A lone phenylalanine, on a strand beside a helix bearing alanines and acidic side chains, marks the site addressed here on the ferrous-iron efflux pump FieF of Sporotomaculum syntrophicum. The binder is a nanobody.

Target sequence: MVALLIVKEAGDLCRNAFDYLLDSKLTDTEEAKIIAVIEKHGDKFKGFHKLKTRKSGNMRHIDFHITVDPYTTALELHEITGCLKKAMWEEFQNTRVNIHVDPVGEEDQ

Starting nanobody: QVQLQESGGGLVQPGGSLRLSCTASESNVNLLIVGWYRQISGKERELVARIRWKYDSTDYSDSVKGRFTITRDNTKNTVYLQMNSLKRGDTAVYYCNAHVYVNDEVTEIWGQGTQVTVSS

Backbone model:
């Protein structure tokens, strides 16, 4: 029993290490769906850019910037980013979404 | 029904250039990602270049970086692939590929393919 558990745990560690080392890009279809989600909510912000995606094991990592009016309130930003994150989670299970907010004129950051 | 029309393939000498074009049939289609794939005889279809329509982000395979350039013309719903410094290894059928947003769904569409032959 203990020997089998040790072999299982060692196998799991090796598999996890390979998955971590073999980060992959999302497929074009997956990225297109991400873009579609962002654009569906495009009336809430001025634009988006710097979309970066990767897949590590089961987890999708989605990072992008949205451009907003400089006088958008913190409450409005919370609602906008929360809505985008929720929409991404409904499209993809096991997703980590990071949204950077840029005021108009600061998109290079 | 959105369709892709490809053109510009042909026979060219090593070191030569070709420009491929791909036009979507509908003027009001919401293009998300458009690009070019190729199938070299005996191999699986592989990405050559793609462009993310709205924010003009491009990706290239390592084998074509610095030689091929993908561009778009929003007014014509057309994507171009400028292929410079062509090599024998670039001989393949080139397919246009698009992801479009229609009826709350992302739909993938392929062109019919155009032959590019690099031969001395």
């Amino acid at each position: 029993m203990v020997a089998l558990l040790i072999v299982k745990e060692a196998g799991d560690l090796c598999r996890n290490a390979f998955d971590y080392l073999l980060d992959s890009k999302l497929t074009d279809t997956e990225e297109a769906k991400i873009i579609a989600v962002i654009e569906k909510h495009g009336d809430k912000f001025k634009g988006f850019h710097k979309l970066k995606t990767r897949k590590s094991g089961n987890m999708r990592h989605i990072d992008f910037h949205i451009t907003v009016d400089p006088y958008t309130t913190a409450l409005e930003l919370h609602e906008i980013t929360g809505c985008l994150k929720k929409a991404m989670w409904e499209e993809f299970q096991n997703t980590r979404v990071n949204i950077h907010v840029d005021p108009v004129g600061e998109e290079d950051q | 029904q959105v369709q892709l029309q490809e053109s510009g393939g042909g026979l060219v000498q090593p070191g030569g250039s070709l420009r491929l074009s791909c036009t979507a049939s509908e003027s009001n289609v919401n293009l998300l990602i458009v690009g070019w794939y190729r199938q070299i005889s005996g191999k699986e279809r592989e990405l050559v270049a793609r462009i993310r329509w709205k924010y003009d982000s491009t990706d290239y395979s390592d084998s074509v970086k610095g030689r091929f350039t993908i561009t778009r013309d929003n007014t014509k719903n057309t994507v171009y692939l400028q292929m410079n410094s062509l090599k024998r290894g670039d001989t393949a059928v080139y397919y246009c590929n698009a992801h479009v947003y229609v009826n709350d769904e992302v739909t993938e569409i392929w062109g019919q393919g155009t032959q590019v032959t690099v031969s001395s």

All structures and changes in binding below are computed predictions, and none is an experimental observation. Residues are numbered sequentially along each chain, without an antibody numbering scheme, and belong to the nanobody unless labelled as the target's. Each variant is compared with the parent sequence, the best design so far, which changes only when a variant improves on it.

## Variant 1

What does V to I at position 106, in CDR3, do?

Result: Predicted affinity falls sharply. V106 rests against target A32 and K33, whereas the variant cannot be placed reliably. Isoleucine adds only a methylene group, so space beside the helix may be tight.

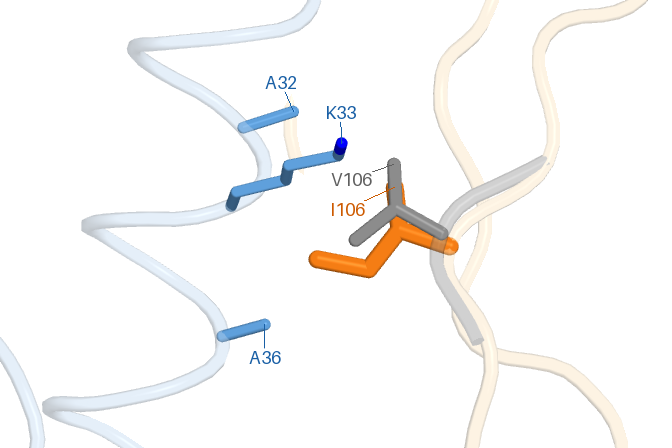
V to I at position 106, overlaid on the parent pose, with the old side chain gray, the new one orange and target A32, K33 and A36 blue. These views use one predicted model apiece and draw its polar contacts as dashes; the description keeps to bonds found in a majority of the models.

## Variant 2

What follows from Y to F at position 55 with V to W at position 106?

Result: The predicted effect is strongly negative, and no dependable binding geometry emerges. Y55 in CDR2, which lies against target I35, F48 and L51, loses its hydroxyl, while position 106 gains a bulky ring system. Crowding is plausible, but either replacement could be responsible.

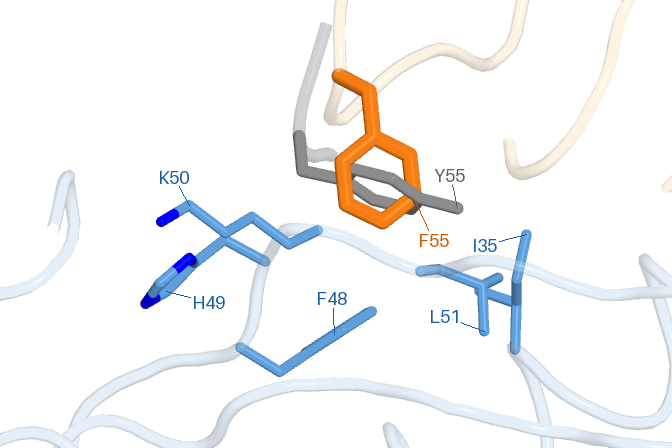
Y to F at position 55, near target I35, F48 and L51.

## Variant 3

How does H to L at position 99, in CDR3, fare?

Result: Predicted binding is reduced. H99 touches target D28, T29 and A32 and hydrogen-bonds to that threonine, including its backbone. Leucine cannot make these bonds, which may matter in this parent sequence, although the variant's placement is uncertain.

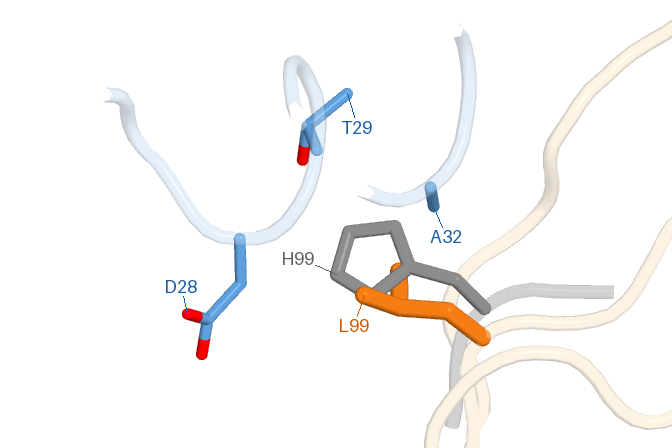
H to L at position 99, with target D28, T29 and A32.

## Variant 4

What happens with L to N at position 32, I to D at position 33, R to D at position 50 and D to T at position 59?

Result: This is a far poorer predicted binder, with no trustworthy pose. In the parent sequence, L32 and I33 of CDR1 cover the target helix around its A32. In CDR2, R50 forms salt bridges with target D28 and E31, and D59 with target K25. Lost hydrophobic cover and repulsion between acids are both likely costs.

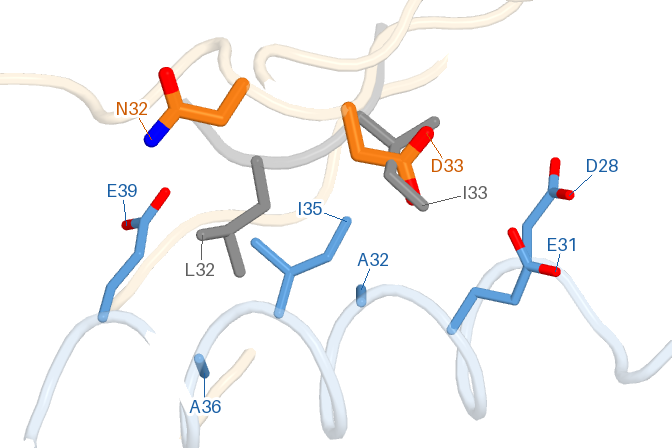
I to D at position 33 and L to N at position 32, overlaid on the parent pose by target E31, A32, I35 and A36.

## Variant 5

What comes of N to A at position 30, Y to D at position 55, V to L at position 106 and E to D at position 108?

Result: The set is expected to hurt, and its pose is uncertain. N30 and E108 only graze target E39 and T29, respectively. Suspicion therefore falls more on losing the ring beside target F48 or enlarging V106.

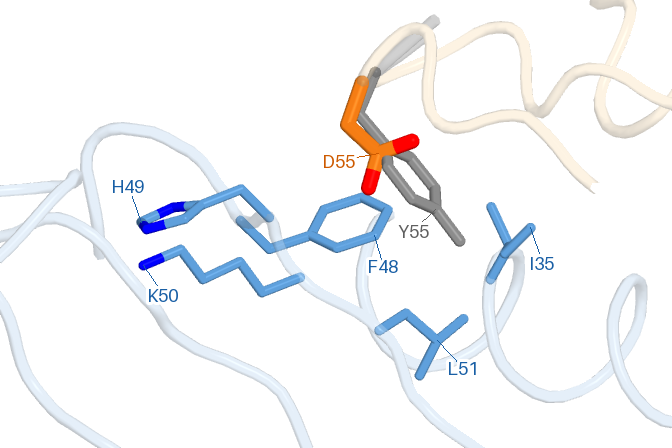
Y to D at position 55, near target I35, F48 and L51.

## Variant 6

What is the effect of R to I at position 52, in CDR2?

Result: Predicted affinity rises, and I52 enters the parent sequence. R52 pairs with target E31 and touches target I35, but sits near the like charge of target K25. Isoleucine meets target I35 and F48. Elsewhere, L32 gains target I35 and H99 loses its bond to the target backbone. Hydrophobic contact and relief of repulsion apparently outweigh the lost salt bridge.

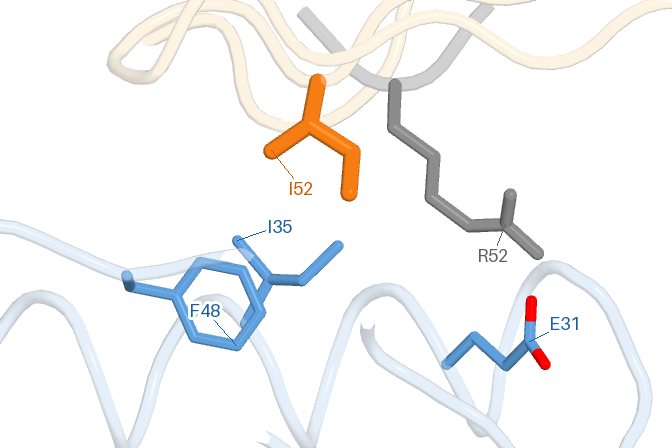
R to I at position 52, with target E31, I35 and F48.

## Variant 7

How do Y to R at position 101 and E to D at position 108 perform?

Result: Predicted binding is greatly reduced, with no reliable placement. Y101 in CDR3 leans on target A36, whose methyl group offers a charge no partner. That mismatch may matter more than shortening the peripheral E108.

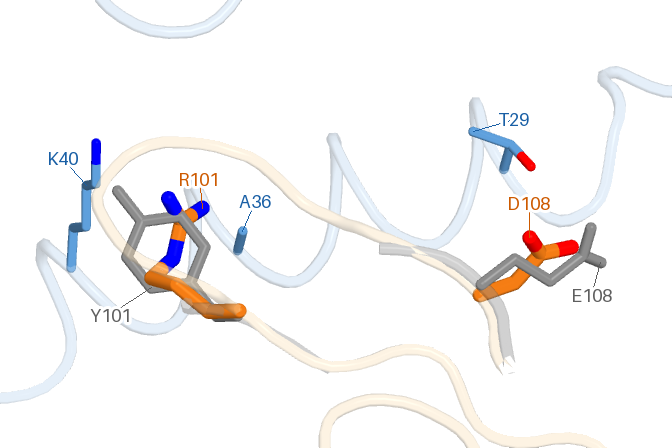
Y to R at position 101 and E to D at position 108, overlaid on the parent pose by target T29, A36 and K40.

## Variant 8

What about I to V at position 33 with E to D at position 108?

Result: The predicted effect is negative. I33 spans target E31, A32 and I35, but valine reaches only the alanine, and D108 makes no lasting contact. L32 loses target A32 and I35, and R50 its bridge to target D28, although Y37 and Y55 gain contacts. Thinner coverage of the helix is a plausible cause.

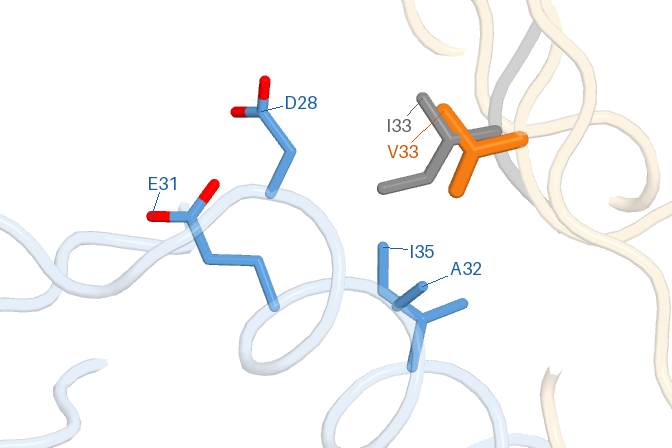
I to V at position 33, with target E31, A32 and I35.

## Variant 9

What do Y to K at position 55 and H to V at position 99 bring?

Result: Predicted affinity falls steeply, and the complex is poorly defined. Y55, now against target G47 and F48, gives up its ring, and position 99 can no longer hydrogen-bond to target T29. Their shares of the loss cannot be separated.

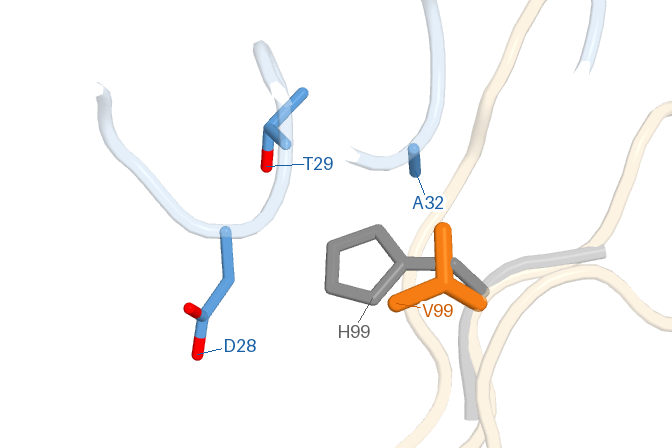
H to V at position 99, overlaid on the parent pose by target D28, T29 and A32.

## Variant 10

How does L to G at position 31 fare with V to S at position 106?

Result: The pair is expected to hurt badly, and no convincing pose appears. L31 only brushes target E39, but glycine may loosen CDR1. Serine offers less nonpolar surface to target A32 and K33 than valine does.

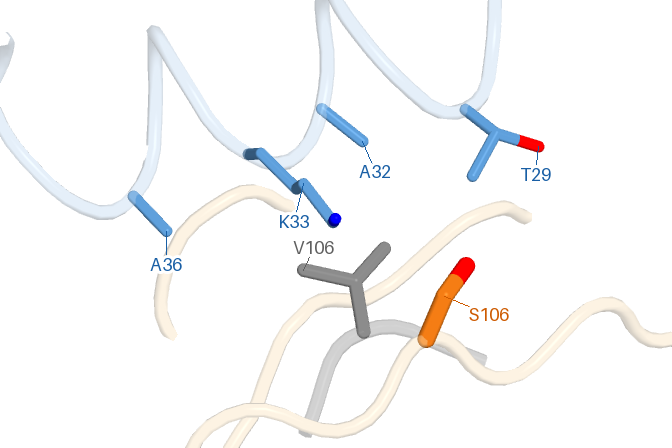
V to S at position 106, near target A32 and K33.

## Variant 11

What follows from H to N at position 99 with Y to L at position 101?

Result: Predicted binding is essentially unchanged, so neither replacement is kept. N99 retains the hydrogen bond to target T29 and contact with target A32, but loses target D28. L101 just skims target A36, and L32 loses target I35 and A36. The contacts do not explain why these losses cost so little.

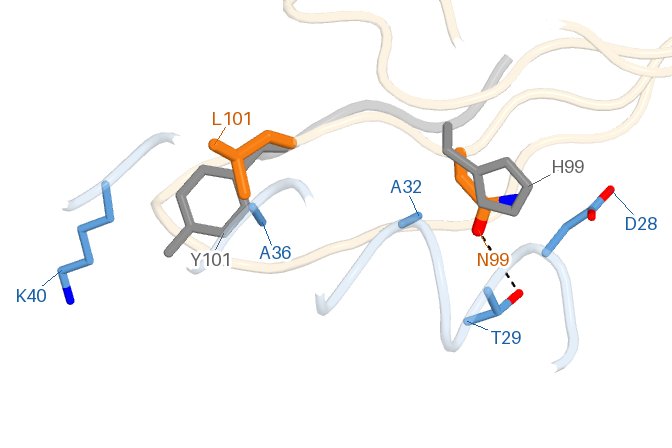
H to N at position 99 and Y to L at position 101, with target T29, A32 and A36.

## Variant 12

What happens with N to H at position 30 and V to I at position 100?

Result: This is a better predicted binder, and both replacements carry forward. In CDR1, N30 scarcely reaches target E39, whereas the longer histidine hydrogen-bonds to it. Y55 also gains target I38. The new bond is an attractive explanation, but position 100, without steady contact before or after, could help by shaping CDR3.

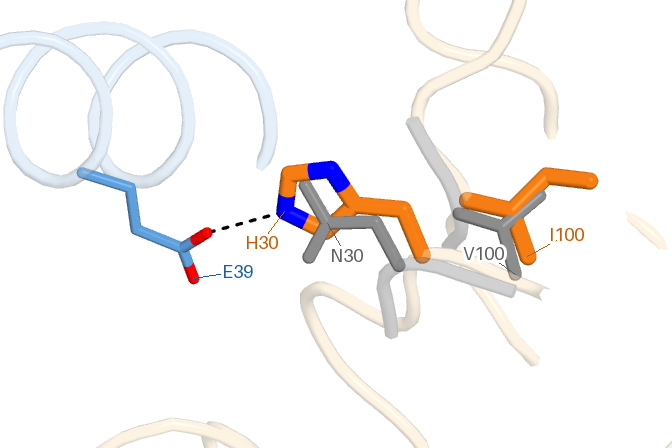
N to H at position 30 and V to I at position 100, with target E39.

## Variant 13

How do H to L at position 99 and Y to L at position 101 perform together?

Result: Predicted binding is improved, and both leucines join the parent sequence. L99 sits against target D28 and A32, giving up the bond to target T29, while L101 covers target A36. Y55 gains target F45 and V106 gains target T29, though R50 loses its bridge to target D28 and the acidic E108 nears that aspartate.

Leucines plausibly suit these alanines. Yet L99 alone is unfavorable in variant 3, so its value seems to depend on L101 or the replacements adopted since.

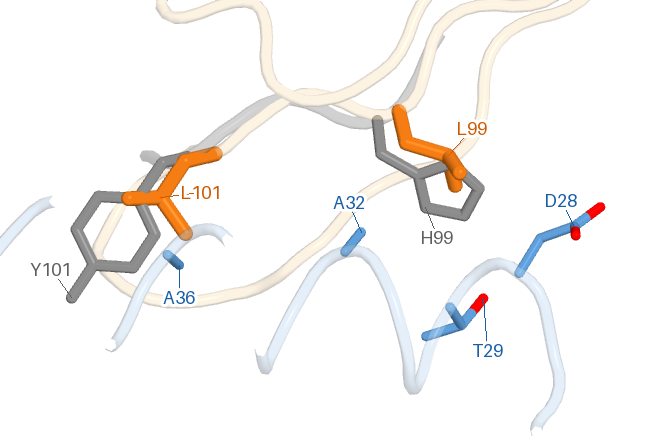
H to L at position 99 and Y to L at position 101, with target D28, A32 and A36.

## Variant 14

What comes of I to Y at position 52, K to R at position 54, L to H at position 99 and L to D at position 101?

Result: The predicted effect is strongly negative. Y52 and H99 add hydrogen bonds to target E31 and T29, respectively, and R54 keeps contact with target E39. However, D101 hardly meets target A36, Y55 loses target I38 and V106 loses target T29. The new bonds may fail to repay weaker packing and a charge beside alanine.

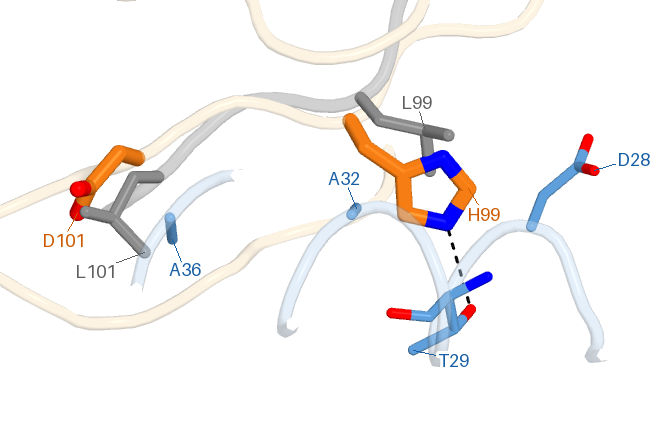
L to H at position 99 and L to D at position 101, with target T29, A32 and A36.

## Variant 15

What about I to D at position 33, R to K at position 50, L to E at position 99 and L to F at position 101?

Result: Predicted affinity falls a long way, leaving no credible pose. I33 borders target E31 and L99 borders target D28, so acids there probably meet repulsion. The more conservative K50 and F101 cannot be judged separately.

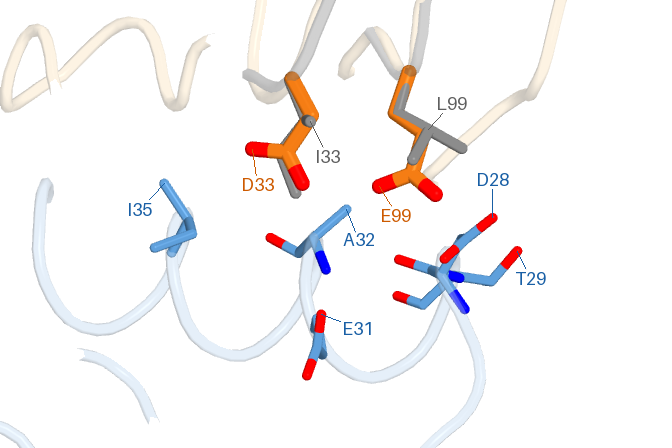
I to D at position 33 and L to E at position 99, overlaid on the parent pose by target D28, E31 and A32.

## Variant 16

What do R to E at position 50 and Y to F at position 55 do?

Result: The variant is a much poorer predicted binder. E50 loses arginine's salt bridge to target E31, and I33 also parts from that residue. F55 makes broad contact, including target F45 and F48, and the D104 backbone gains a bond to target K33. The charge reversal thus seems the likelier cause, though the missing hydroxyl may contribute.

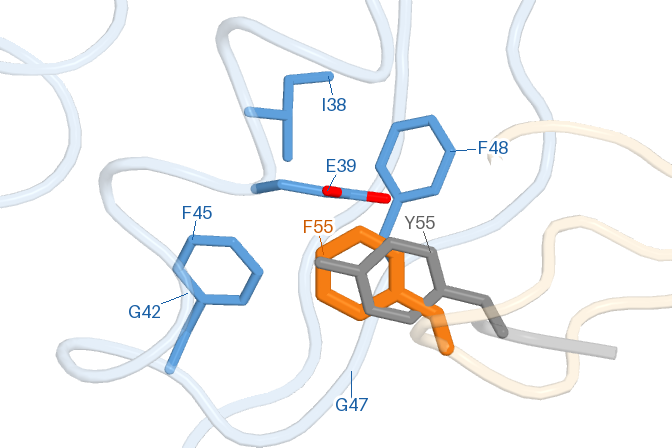
Y to F at position 55, among target I38, E39, F45 and F48.

## Variant 17

What is the effect of D to G at position 56, S to G at position 57, N to D at position 103 and T to Q at position 107?

Result: The predicted effect is positive, and all four are kept. None of these positions touches the target steadily, before or after. Elsewhere, R50 regains its bridge to target D28, K54 reaches target F48, Y55 trades target I38 and F45 for target H49, and V106 loses target T29. The glycines may let CDR2 settle differently, but no single replacement can be credited.

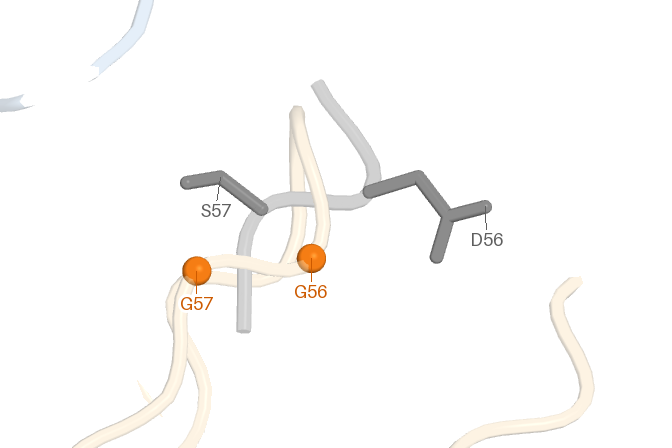
S to G at position 57 and D to G at position 56, with no target residue near enough to draw.

## Variant 18

How does H to I at position 30 fare with Y to V at position 55?

Result: Predicted binding is severely reduced. I30 cannot form histidine's bond to target E39. Y55 lies along target F48, H49 and K50 and hydrogen-bonds to the backbone of target K50 and L51, while valine keeps only the phenylalanine contact. K54 and L99 also lose contacts. Both replacements probably remove useful anchors.

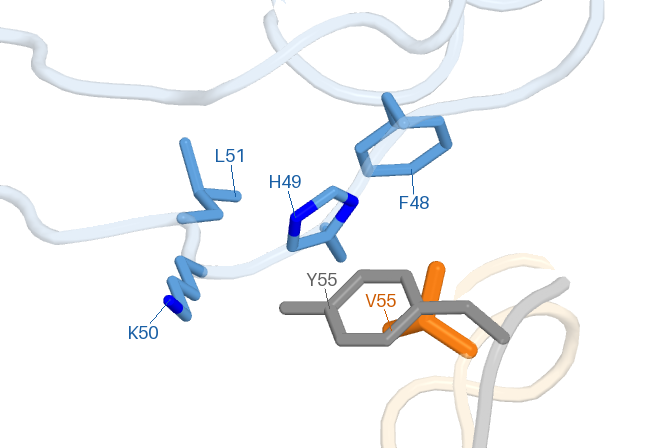
Y to V at position 55, with target F48, H49, K50 and L51.

## Variant 19

What happens with R to Y at position 50, I to P at position 52, L to Y at position 99 and L to F at position 101?

Result: The combination is expected to hurt greatly and has no well-defined pose. Tyrosine cannot reproduce R50's salt bridges, proline may distort CDR2 beside target I35 and L51, and the rings at 99 and 101 may crowd the helix.

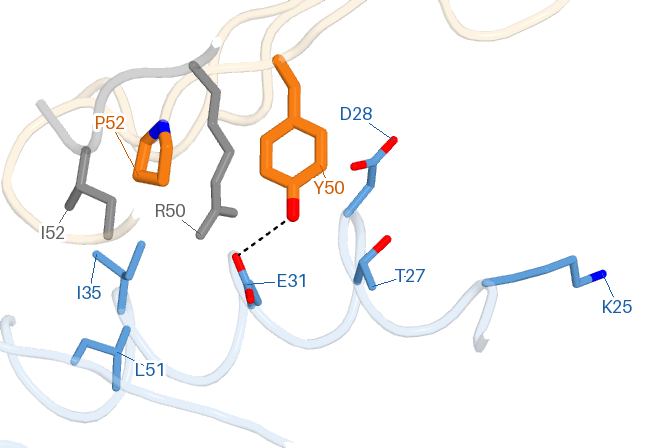
R to Y at position 50 and I to P at position 52, overlaid on the parent pose by target D28, E31, I35 and L51.

## What the target wants

The best design is variant 17, which also carries the replacements of variants 6, 12 and 13. It is a far better predicted binder than the start, with a confidently modelled interface.

Final nanobody: QVQLQESGGGLVQPGGSLRLSCTASESNVHLLIVGWYRQISGKERELVARIIWKYGGTDYSDSVKGRFTITRDNTKNTVYLQMNSLKRGDTAVYYCNALILVDDEVQEIWGQGTQVTVSS

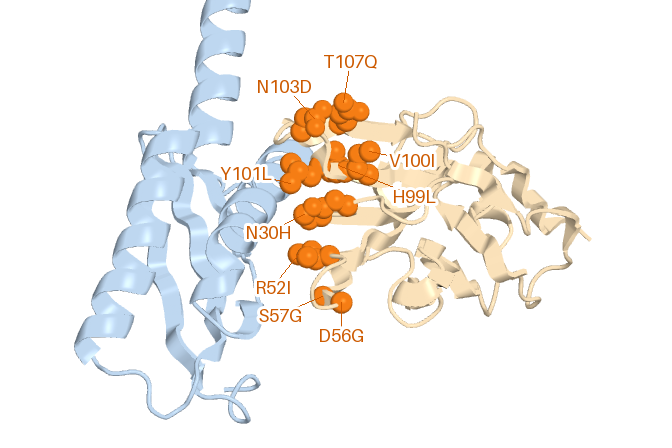
The whole final complex, with the target pale blue, the binder pale orange and side chains that differ from the start as orange spheres.

The predictions favor aliphatic cover over target A32, I35 and A36, supplied by L32, I33, I52, L99, L101 and V106. Single replacements support isoleucine over arginine at 52 and valine over isoleucine at 106, while leucine at 99 appears to depend on context.

Around this core, they favor partners for the target's charges: R50 for target D28 and E31, hydrogen-bond donors Y37 and H30 for target D28 and E39, respectively, and K54 alongside target E39. Position 55 appears to suit tyrosine, which can both lie against target F48 and bond to the nearby backbone.

Judging mostly from combined replacements, the predictions disfavor acids at 33, 50 and 99, either charge at 101, loss of the ring at 55, and larger or polar side chains at 106.